# Nanobody interface review: a viral head decoration protein

The target is a viral head decoration protein. The site consists mostly of loops, with a small contribution from strands, and mixes charged and hydrophobic side chains. All structures and outcomes here are computed, reflecting predicted interface quality with no experiment behind them.

Target sequence: MALYEKVTLDSNGLIGGPEIALLTKNVELTAAKEMKRGTLLTTTSGKVAATAKAGVADCILAEDTDSKAKVATVYISGRFNREKLIVAAGDTVDAHEEELRDKNIYLTKLK

Starting nanobody sequence: EVQLVESGGGLVQPGGSLRLSCAASGFTLSEYSMSWVRQAPGKGLEWIGRIGFTGSTNYNPSLKSLVTISRDNSKNTLYLQMNSLRAEDTATYYCARNKPGSYNDDDHDLDYWGQGTTVTVSS

Folding the sequences together gives this model.
């Protein structure tokens, strides 16, 4: 089982390196929505939803959710490849980089 | 190259049923949310519904009783089943791929479209 943890951590190239500790927590979702691992998320009143354009991102979805999910696992710290992050329509990852850095979430380029 | 090709359109009588197909190539259908959209003659685009990458479906409430979206991942093909068709359902029907991050029903960011297939509901 230890071997599988390493494979899971880098299953789609989201993890950009080990330099920053990968920390997770379980959070309540504002609404059950199907979302992909790597989606930028915003916490509002203790619950998270996908970050809207012009919103302030504070964590990253660690695992896909389905349309019935009430809880999600999110990264609250780490180094992530910007090319694998997912933002709202018309938004950019670069627009959120500084606010993520304030949360110990650091972006890098996929090698 | 990403391609979407709709088929199965034609003439159908009111009250009839029709199943449309959308063959996808250049990508794995089940990795994306996919939408059906229609355009009646002289009208704007109307979103019909979506099937998400997990297979979950969402529909336009005004059309929910008439339509069912499904897919066959082994054939990389999306389907739209339409029942109890009315003259007002006459339109060109398109399949389209949702860009990741388009999680709101009102905010459809569709990056690839098929050329459409025409359905005519007439006596």
């Amino acid at each position: 089982m230890a071997l599988y943890e390493k494979v899971t951590l880098d299953s789609n190239g989201l993890i950009g390196g080990p330099e920053i500790a990968l920390l997770t927590k379980n959070v309540e979702l504002t609404a059950a929505k199907e979302m992909k691992r790597g989606t930028l998320l915003t916490t509002t009143s203790g619950k998270v939803a996908a970050t809207a354009k012009a919103g302030v991102a504070d964590c990253i979805l660690a695992e896909d959710t389905d349309s019935k999910a009430k809880v999600a696992t999110v990264y609250i710290s780490g180094r992530f490849n910007r090319e694998k992050l997912i933002v709202a329509a018309g938004d950019t990852v670069d627009a959120h980089e500084e606010e993520l850095r304030d949360k110990n979430i650091y972006l890098t380029k996929l090698k | 190259e990403v391609q979407l090709v709709e088929s199965g359109g034609g003439l159908v009588q009111p009250g009839g049923s029709l199943r449309l197909s959308c063959a996808a190539s250049g990508f794995t259908l089940s990795e994306y949310s996919m939408s059906w959209v229609r355009q009646a003659p002289g009208k704007g685009l109307e979103w019909i519904g979506r099937i998400g990458f997990t297979g979950s479906t969402n529909y336009n409430p005004s059309l929910k009783s008439l339509v069912t979206i499904s897919r066959d991942n082994s054939k990389n093909t999306l389907y739209l089943q339409m029942n109890s068709l009315r003259a007002e359902d006459t339109a060109t029907y398109y399949c389209a791929r949702n860009k990741p991050g388009s999680y709101n029903d009102d905010d459809h960011d569709l990056d690839y479209w098929g050329q459409g297939t025409t359905v005519t509901v007439s006596s």

Numbering is sequential along each chain and follows no antibody scheme. Initially, the binder's CDR1 hydrogen-bonds to target Lys36, and CDR2 lies against Glu34, Met35, Lys36, Asp64 and Asp66. CDR3 reaches from the target's Lys33 loop across to Ile86 and Ala89. Each mutant is built on and compared with the template, the best design so far.

## CDR3 along the Ile86 to Ala89 loop

D109L replaces binder Asp109, which rests against target Ala89. Predicted binding is reduced, and the mutant has no reliable pose. A more hydrophobic side chain appears to offer nothing here, despite the neighbouring alanine.

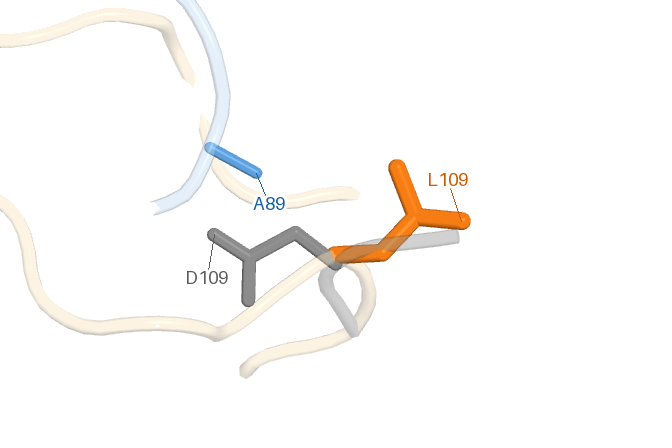
D109L overlaid on the template's pose near Ala89, with the old side chain gray, the new one orange and target residues blue. The close-ups each come from a single predicted structure, whose polar contacts are dashed; the text goes by what most predictions agree on, which may be fewer bonds.

The next mutant pairs D109E, at that same Ala89 contact, with G101S, where the binder's glycine grazes target residues Ile86 to Ala89. It ranks worse and cannot be placed with confidence. Glutamate keeps the charge, but both mutations add bulk, and either could be responsible.

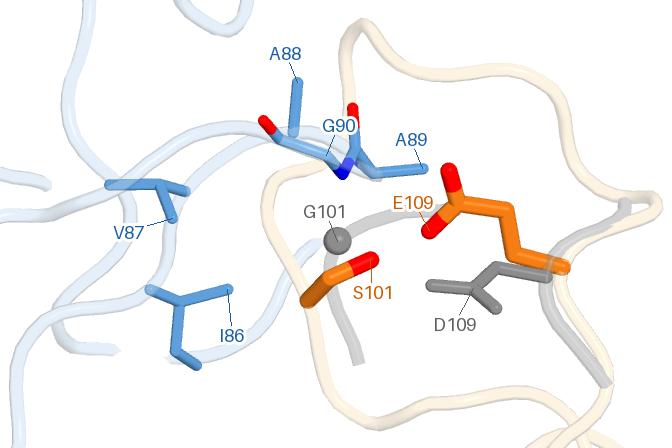
G101S and D109E overlaid on the template's pose beside target Ile86 to Gly90.

G101S alone adds a small polar side chain beside that target loop. It is predicted to weaken binding, and the pose is again uncertain. CDR3 may need the clearance or backbone freedom that glycine provides.

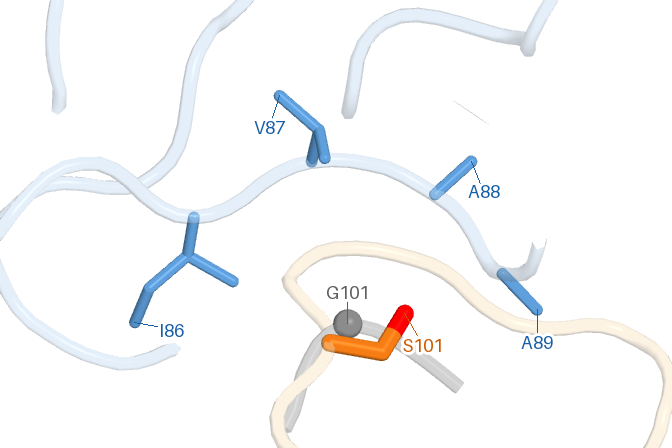
G101S beside target Ile86, Val87, Ala88 and Ala89.

## CDR2 and the acidic patch

F53D changes binder Phe53, which lies against target Glu34, Met35, Lys36 and Asp64 and makes a backbone hydrogen bond to Glu34. The mutant ranks worse, with no dependable pose. Aspartate probably gives up the ring's broad packing while bringing negative charge close to acidic residues.

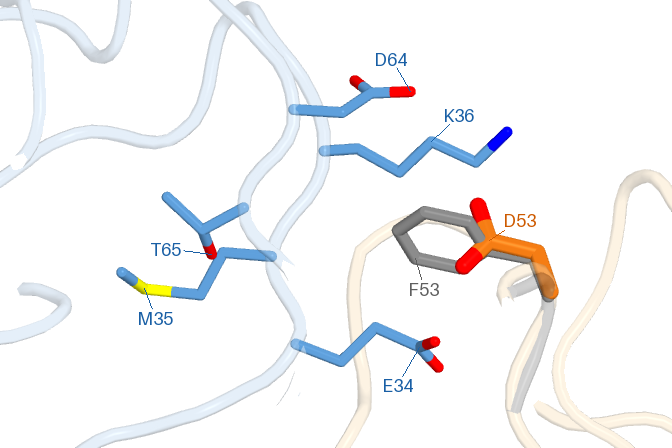
F53D overlaid on the template's pose among target Glu34, Met35, Lys36 and Asp64.

T54K replaces binder Thr54, which touches target Glu34 and Asp66 and hydrogen-bonds to Glu34 through both backbone and side chain. Predicted binding is greatly improved, and this mutant becomes the template. Lysine loses the side-chain bond but keeps the other contacts, while binder Gly55 and Ser56 gain backbone hydrogen bonds to Glu34. Positive charge plausibly suits this acidic patch and helps the loop settle, although no salt bridge appears.

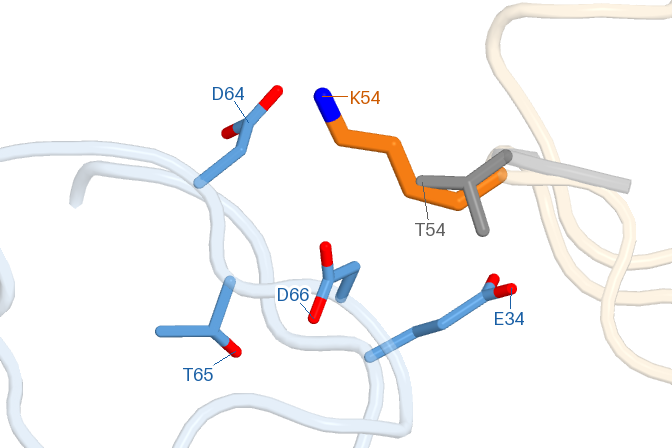
T54K with target Glu34, Asp64, Thr65 and Asp66.

## CDR3 between Lys36 and Val87

K99R and P100Y come together in the binder, where Lys99 has no consistent target contact and Pro100 touches target Ile86. The pair ranks better, and both mutations are carried forward. Arg99 hydrogen-bonds to the backbone of target Val87 and meets Ala89, while Tyr100 spans target Lys36 and Ile86. Binder Tyr103 gains a bond to the target's Ala88 backbone, giving up its Glu34 contact and its bonds to Lys36 and Thr39. The larger side chains may bridge the target loops better, though their contributions are not separated here.

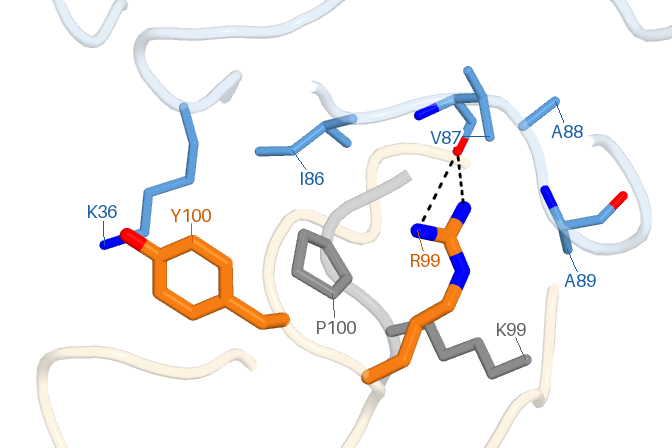
K99R and P100Y with target Lys36 and Ile86 to Ala89.

## The glycines of CDR2 and CDR3

G55R adds a long, charged side chain to binder Gly55, whose backbone bonds to target Glu34. Predicted binding is essentially unchanged, so the template stays. The bond persists and binder Ser56 gains packing against Glu34, but the arginine side chain finds no partner, which may be why it matters little.

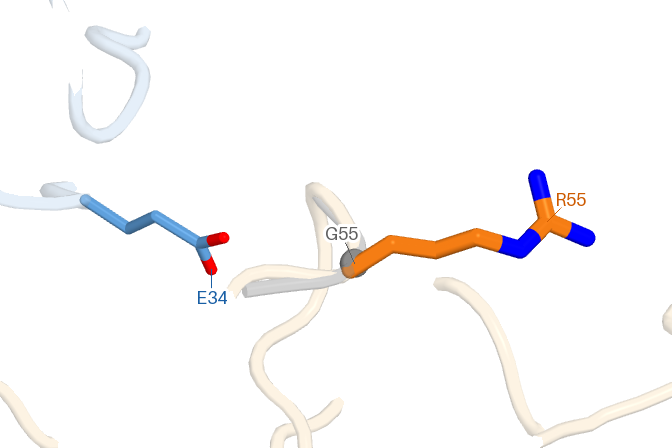
G55R next to target Glu34.

G101S is now made in the current template, where the glycine only brushes target Lys36 and Ile86. The mutant ranks worse. Serine contacts Ile86, and binder Lys54 gains a salt bridge to target Asp64, but Arg99 loses its Val87 bond and Tyr100 its Ile86 contact. Even a small side chain seems to disturb its CDR3 neighbours, consistent with the earlier serine mutants.

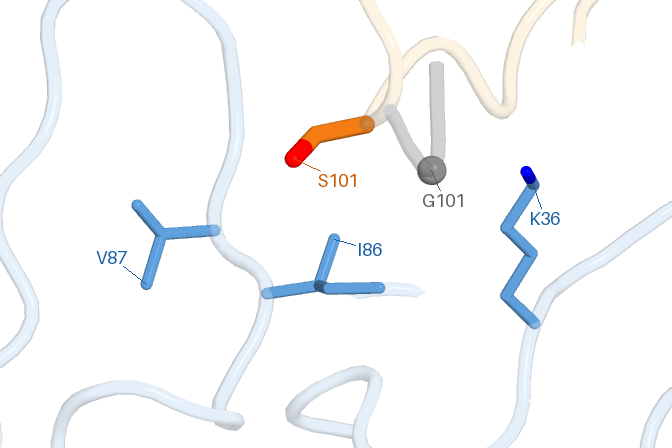
G101S with target Lys36, Ile86 and Val87.

## Contacts across the Glu34 and Val87 loops

F53V and R99V alter the binder's ring over target Glu34 to Lys36 and its arginine at Val87 and Ala89. Predicted binding is sharply reduced, and no credible pose emerges. Valine is probably too short for either role, but the loss cannot be apportioned.

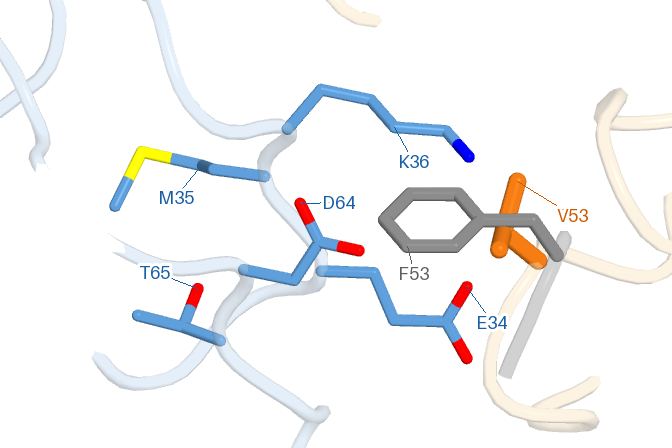
F53V overlaid on the template's pose near target Glu34, Met35, Lys36 and Asp64.

G55Y is combined with Y103R. Binder Gly55 bonds to target Glu34, while Tyr103 sits against target Lys33, Thr39 and Ala50 and hydrogen-bonds to the backbones of Thr51 and Ala88. This mutant ranks far worse and lacks a reliable pose. Since position 55 tolerates arginine, losing the Tyr103 ring is the likelier cause, though tyrosine at 55 is not tested alone.

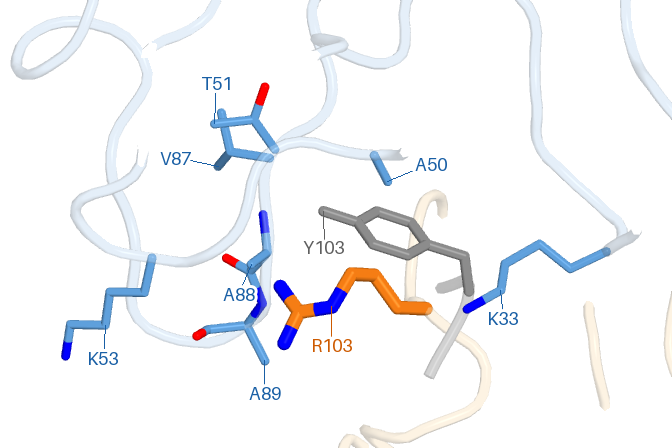
Y103R overlaid on the template's pose among target Lys33, Ala50, Thr51 and Ala88.

R99I changes only the binder arginine that bonds to target Val87 and touches Ala89. It is predicted to weaken binding greatly. Isoleucine makes no lasting target contact, which suggests that this position needs arginine's reach and hydrogen-bond donors.

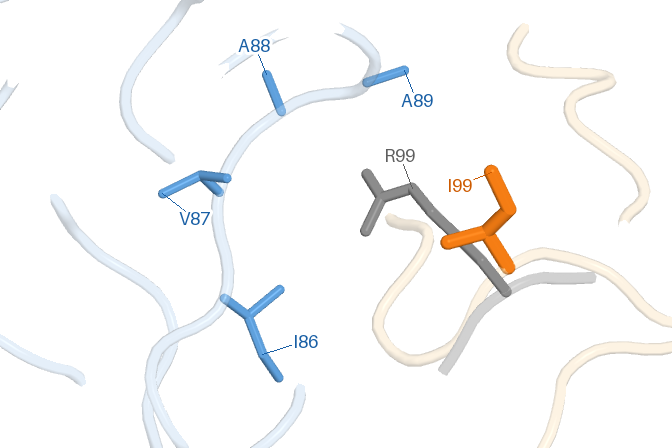
R99I beside target Ile86, Val87, Ala88 and Ala89.

K54H and R99L replace the binder lysine lying against target Glu34 and Asp66 and that same Val87-bonded arginine. The result ranks far worse, and its placement is uncertain. Like isoleucine, leucine has no side-chain donor, which could account for the loss, so the effect of histidine remains unknown.

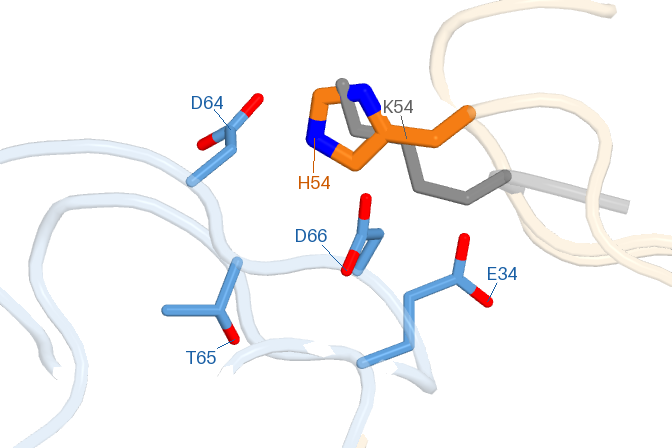
K54H with target Glu34, Asp64, Thr65 and Asp66.

Y100V shortens the binder residue spanning target Lys36 and Ile86. Predicted binding is reduced. Valine keeps only the Ile86 contact, and binder Tyr103 trades its Ala88 bond for its earlier contacts with Glu34 and Lys36. The ring at 100 probably both covers Lys36 and helps position Tyr103.

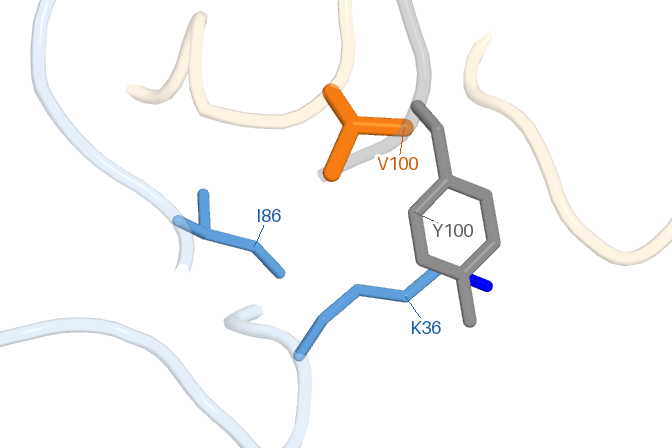
Y100V with target Lys36 and Ile86.

E31D shortens the CDR1 residue whose backbone bonds to target Lys36, and F53R replaces the binder ring lying against Glu34 to Lys36 and Asp64. Together they are predicted to weaken binding severely, leaving no trustworthy pose. Position 53 may need a ring more than a charge that complements the nearby acids, but E31D could also contribute.

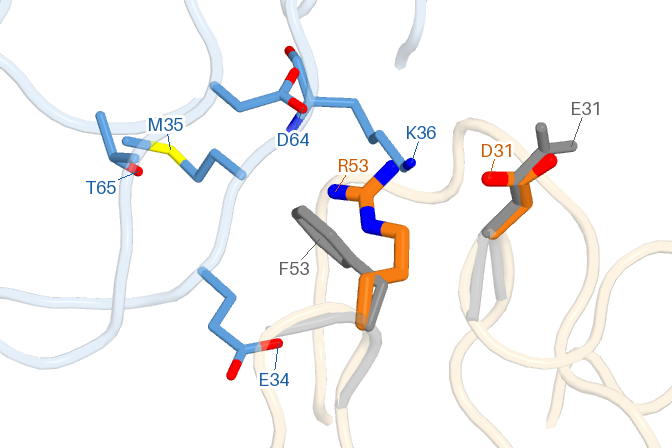
E31D and F53R overlaid on the template's pose near target Glu34, Met35, Lys36 and Asp64.

## Around Lys33, Glu34 and the Ala89 loop

G52Y and N104D change binder Gly52, which scarcely reaches target Glu34, and Asn104, which has no stable target contact. Predicted binding is improved, and both enter the template. Tyr52 lies against Glu34, and Asp104 forms a salt bridge with target Lys33. Binder Tyr103 and Asp107 also gain contacts with Ile86 and Ala89, respectively. The added packing, the charge pair or both may explain the gain.

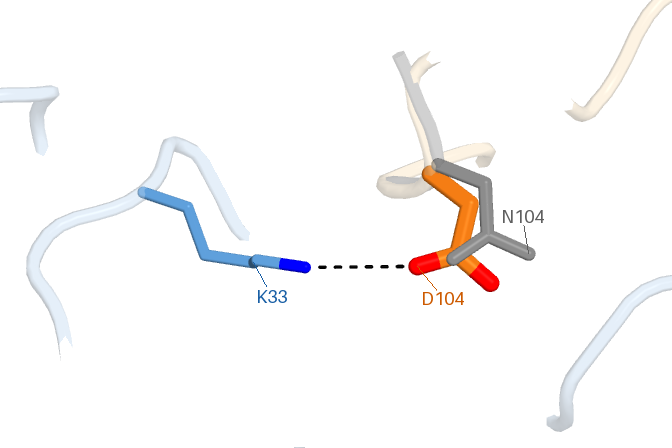
N104D beside target Lys33.

Y52G and P100's restoration by Y100P remove the binder rings at target Glu34 and at Lys36 and Ile86. The mutant ranks far worse. Glycine hardly meets Glu34, proline touches only Ile86, and binder Tyr103 shifts toward Glu34 and Lys36, losing Lys33, Thr51 and Ile86. The resemblance to Y100V suggests that Tyr100 helps organise CDR3, while the share due to Tyr52 is unresolved.

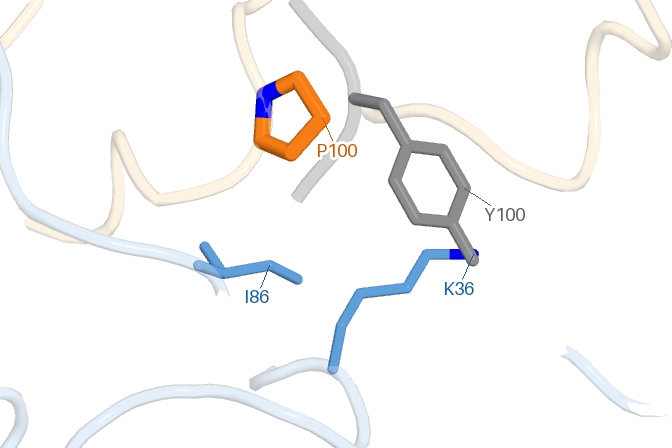
Y100P with target Lys36 and Ile86.

S56R and D107V replace binder Ser56, which bonds to target Glu34 through backbone and side chain, and Asp107, which rests on Ala89. Predicted binding is reduced. Arg56 keeps the backbone bond and reaches target Ser67 but lacks the side-chain bond. Val107 only grazes Ala89, and binder Tyr103 loses packing against Lys33, Ile86 and Val87. Either mutation could be loosening the interface.

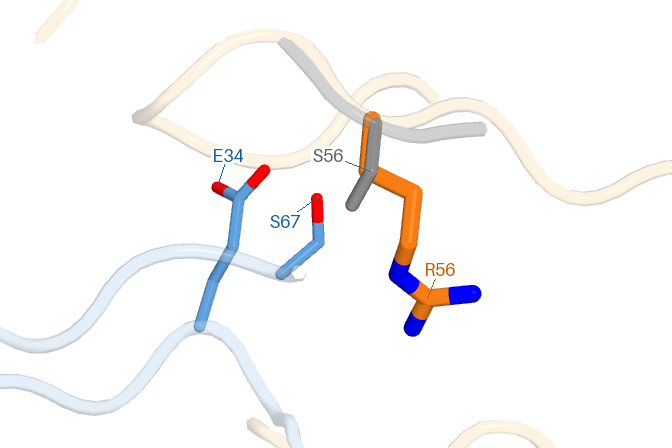
S56R with target Glu34 and Ser67.

## The whole interface

The best design carries G52Y, T54K, K99R, P100Y and N104D. It ranks far better than the start, and its interface is predicted with confidence.

Final sequence: EVQLVESGGGLVQPGGSLRLSCAASGFTLSEYSMSWVRQAPGKGLEWIGRIYFKGSTNYNPSLKSLVTISRDNSKNTLYLQMNSLRAEDTATYYCARNRYGSYDDDDHDLDYWGQGTTVTVSS

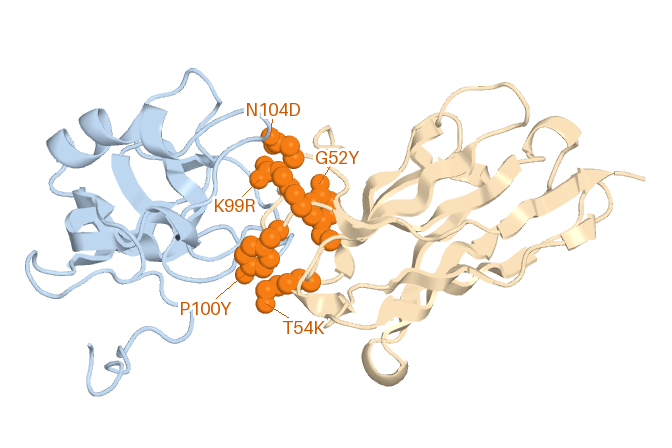
The final complex, with the target pale blue, the binder pale orange and side chains that differ from the start as orange spheres.

In CDR2, the predictions favor a loop that holds target Glu34 with backbone hydrogen bonds from binder positions 53 to 56. They favor an aromatic Phe53 over target Met35 and Lys36 and, most clearly, a positive Lys54 by the acidic patch. Tyr52 adds packing and Ser56 a side-chain hydrogen bond, though neither is tested alone.

In CDR3, they favor the long donor Arg99 at the target's Val87 backbone, a ring at 100 across Lys36 and Ile86, and glycine at 101. Paired mutations also support Tyr103 between the target loops and an acidic Asp104 opposite Lys33.

The predictions argue against aliphatic residues at 99, smaller residues at 100, serine at 101, leucine at 109 and aspartate at 53. Every mutant that removes Phe53 or Tyr103 ranks worse, so both rings are best kept. A new contact is worth weighing against what its neighbours lose, since some mutants gain contacts while predicted binding falls.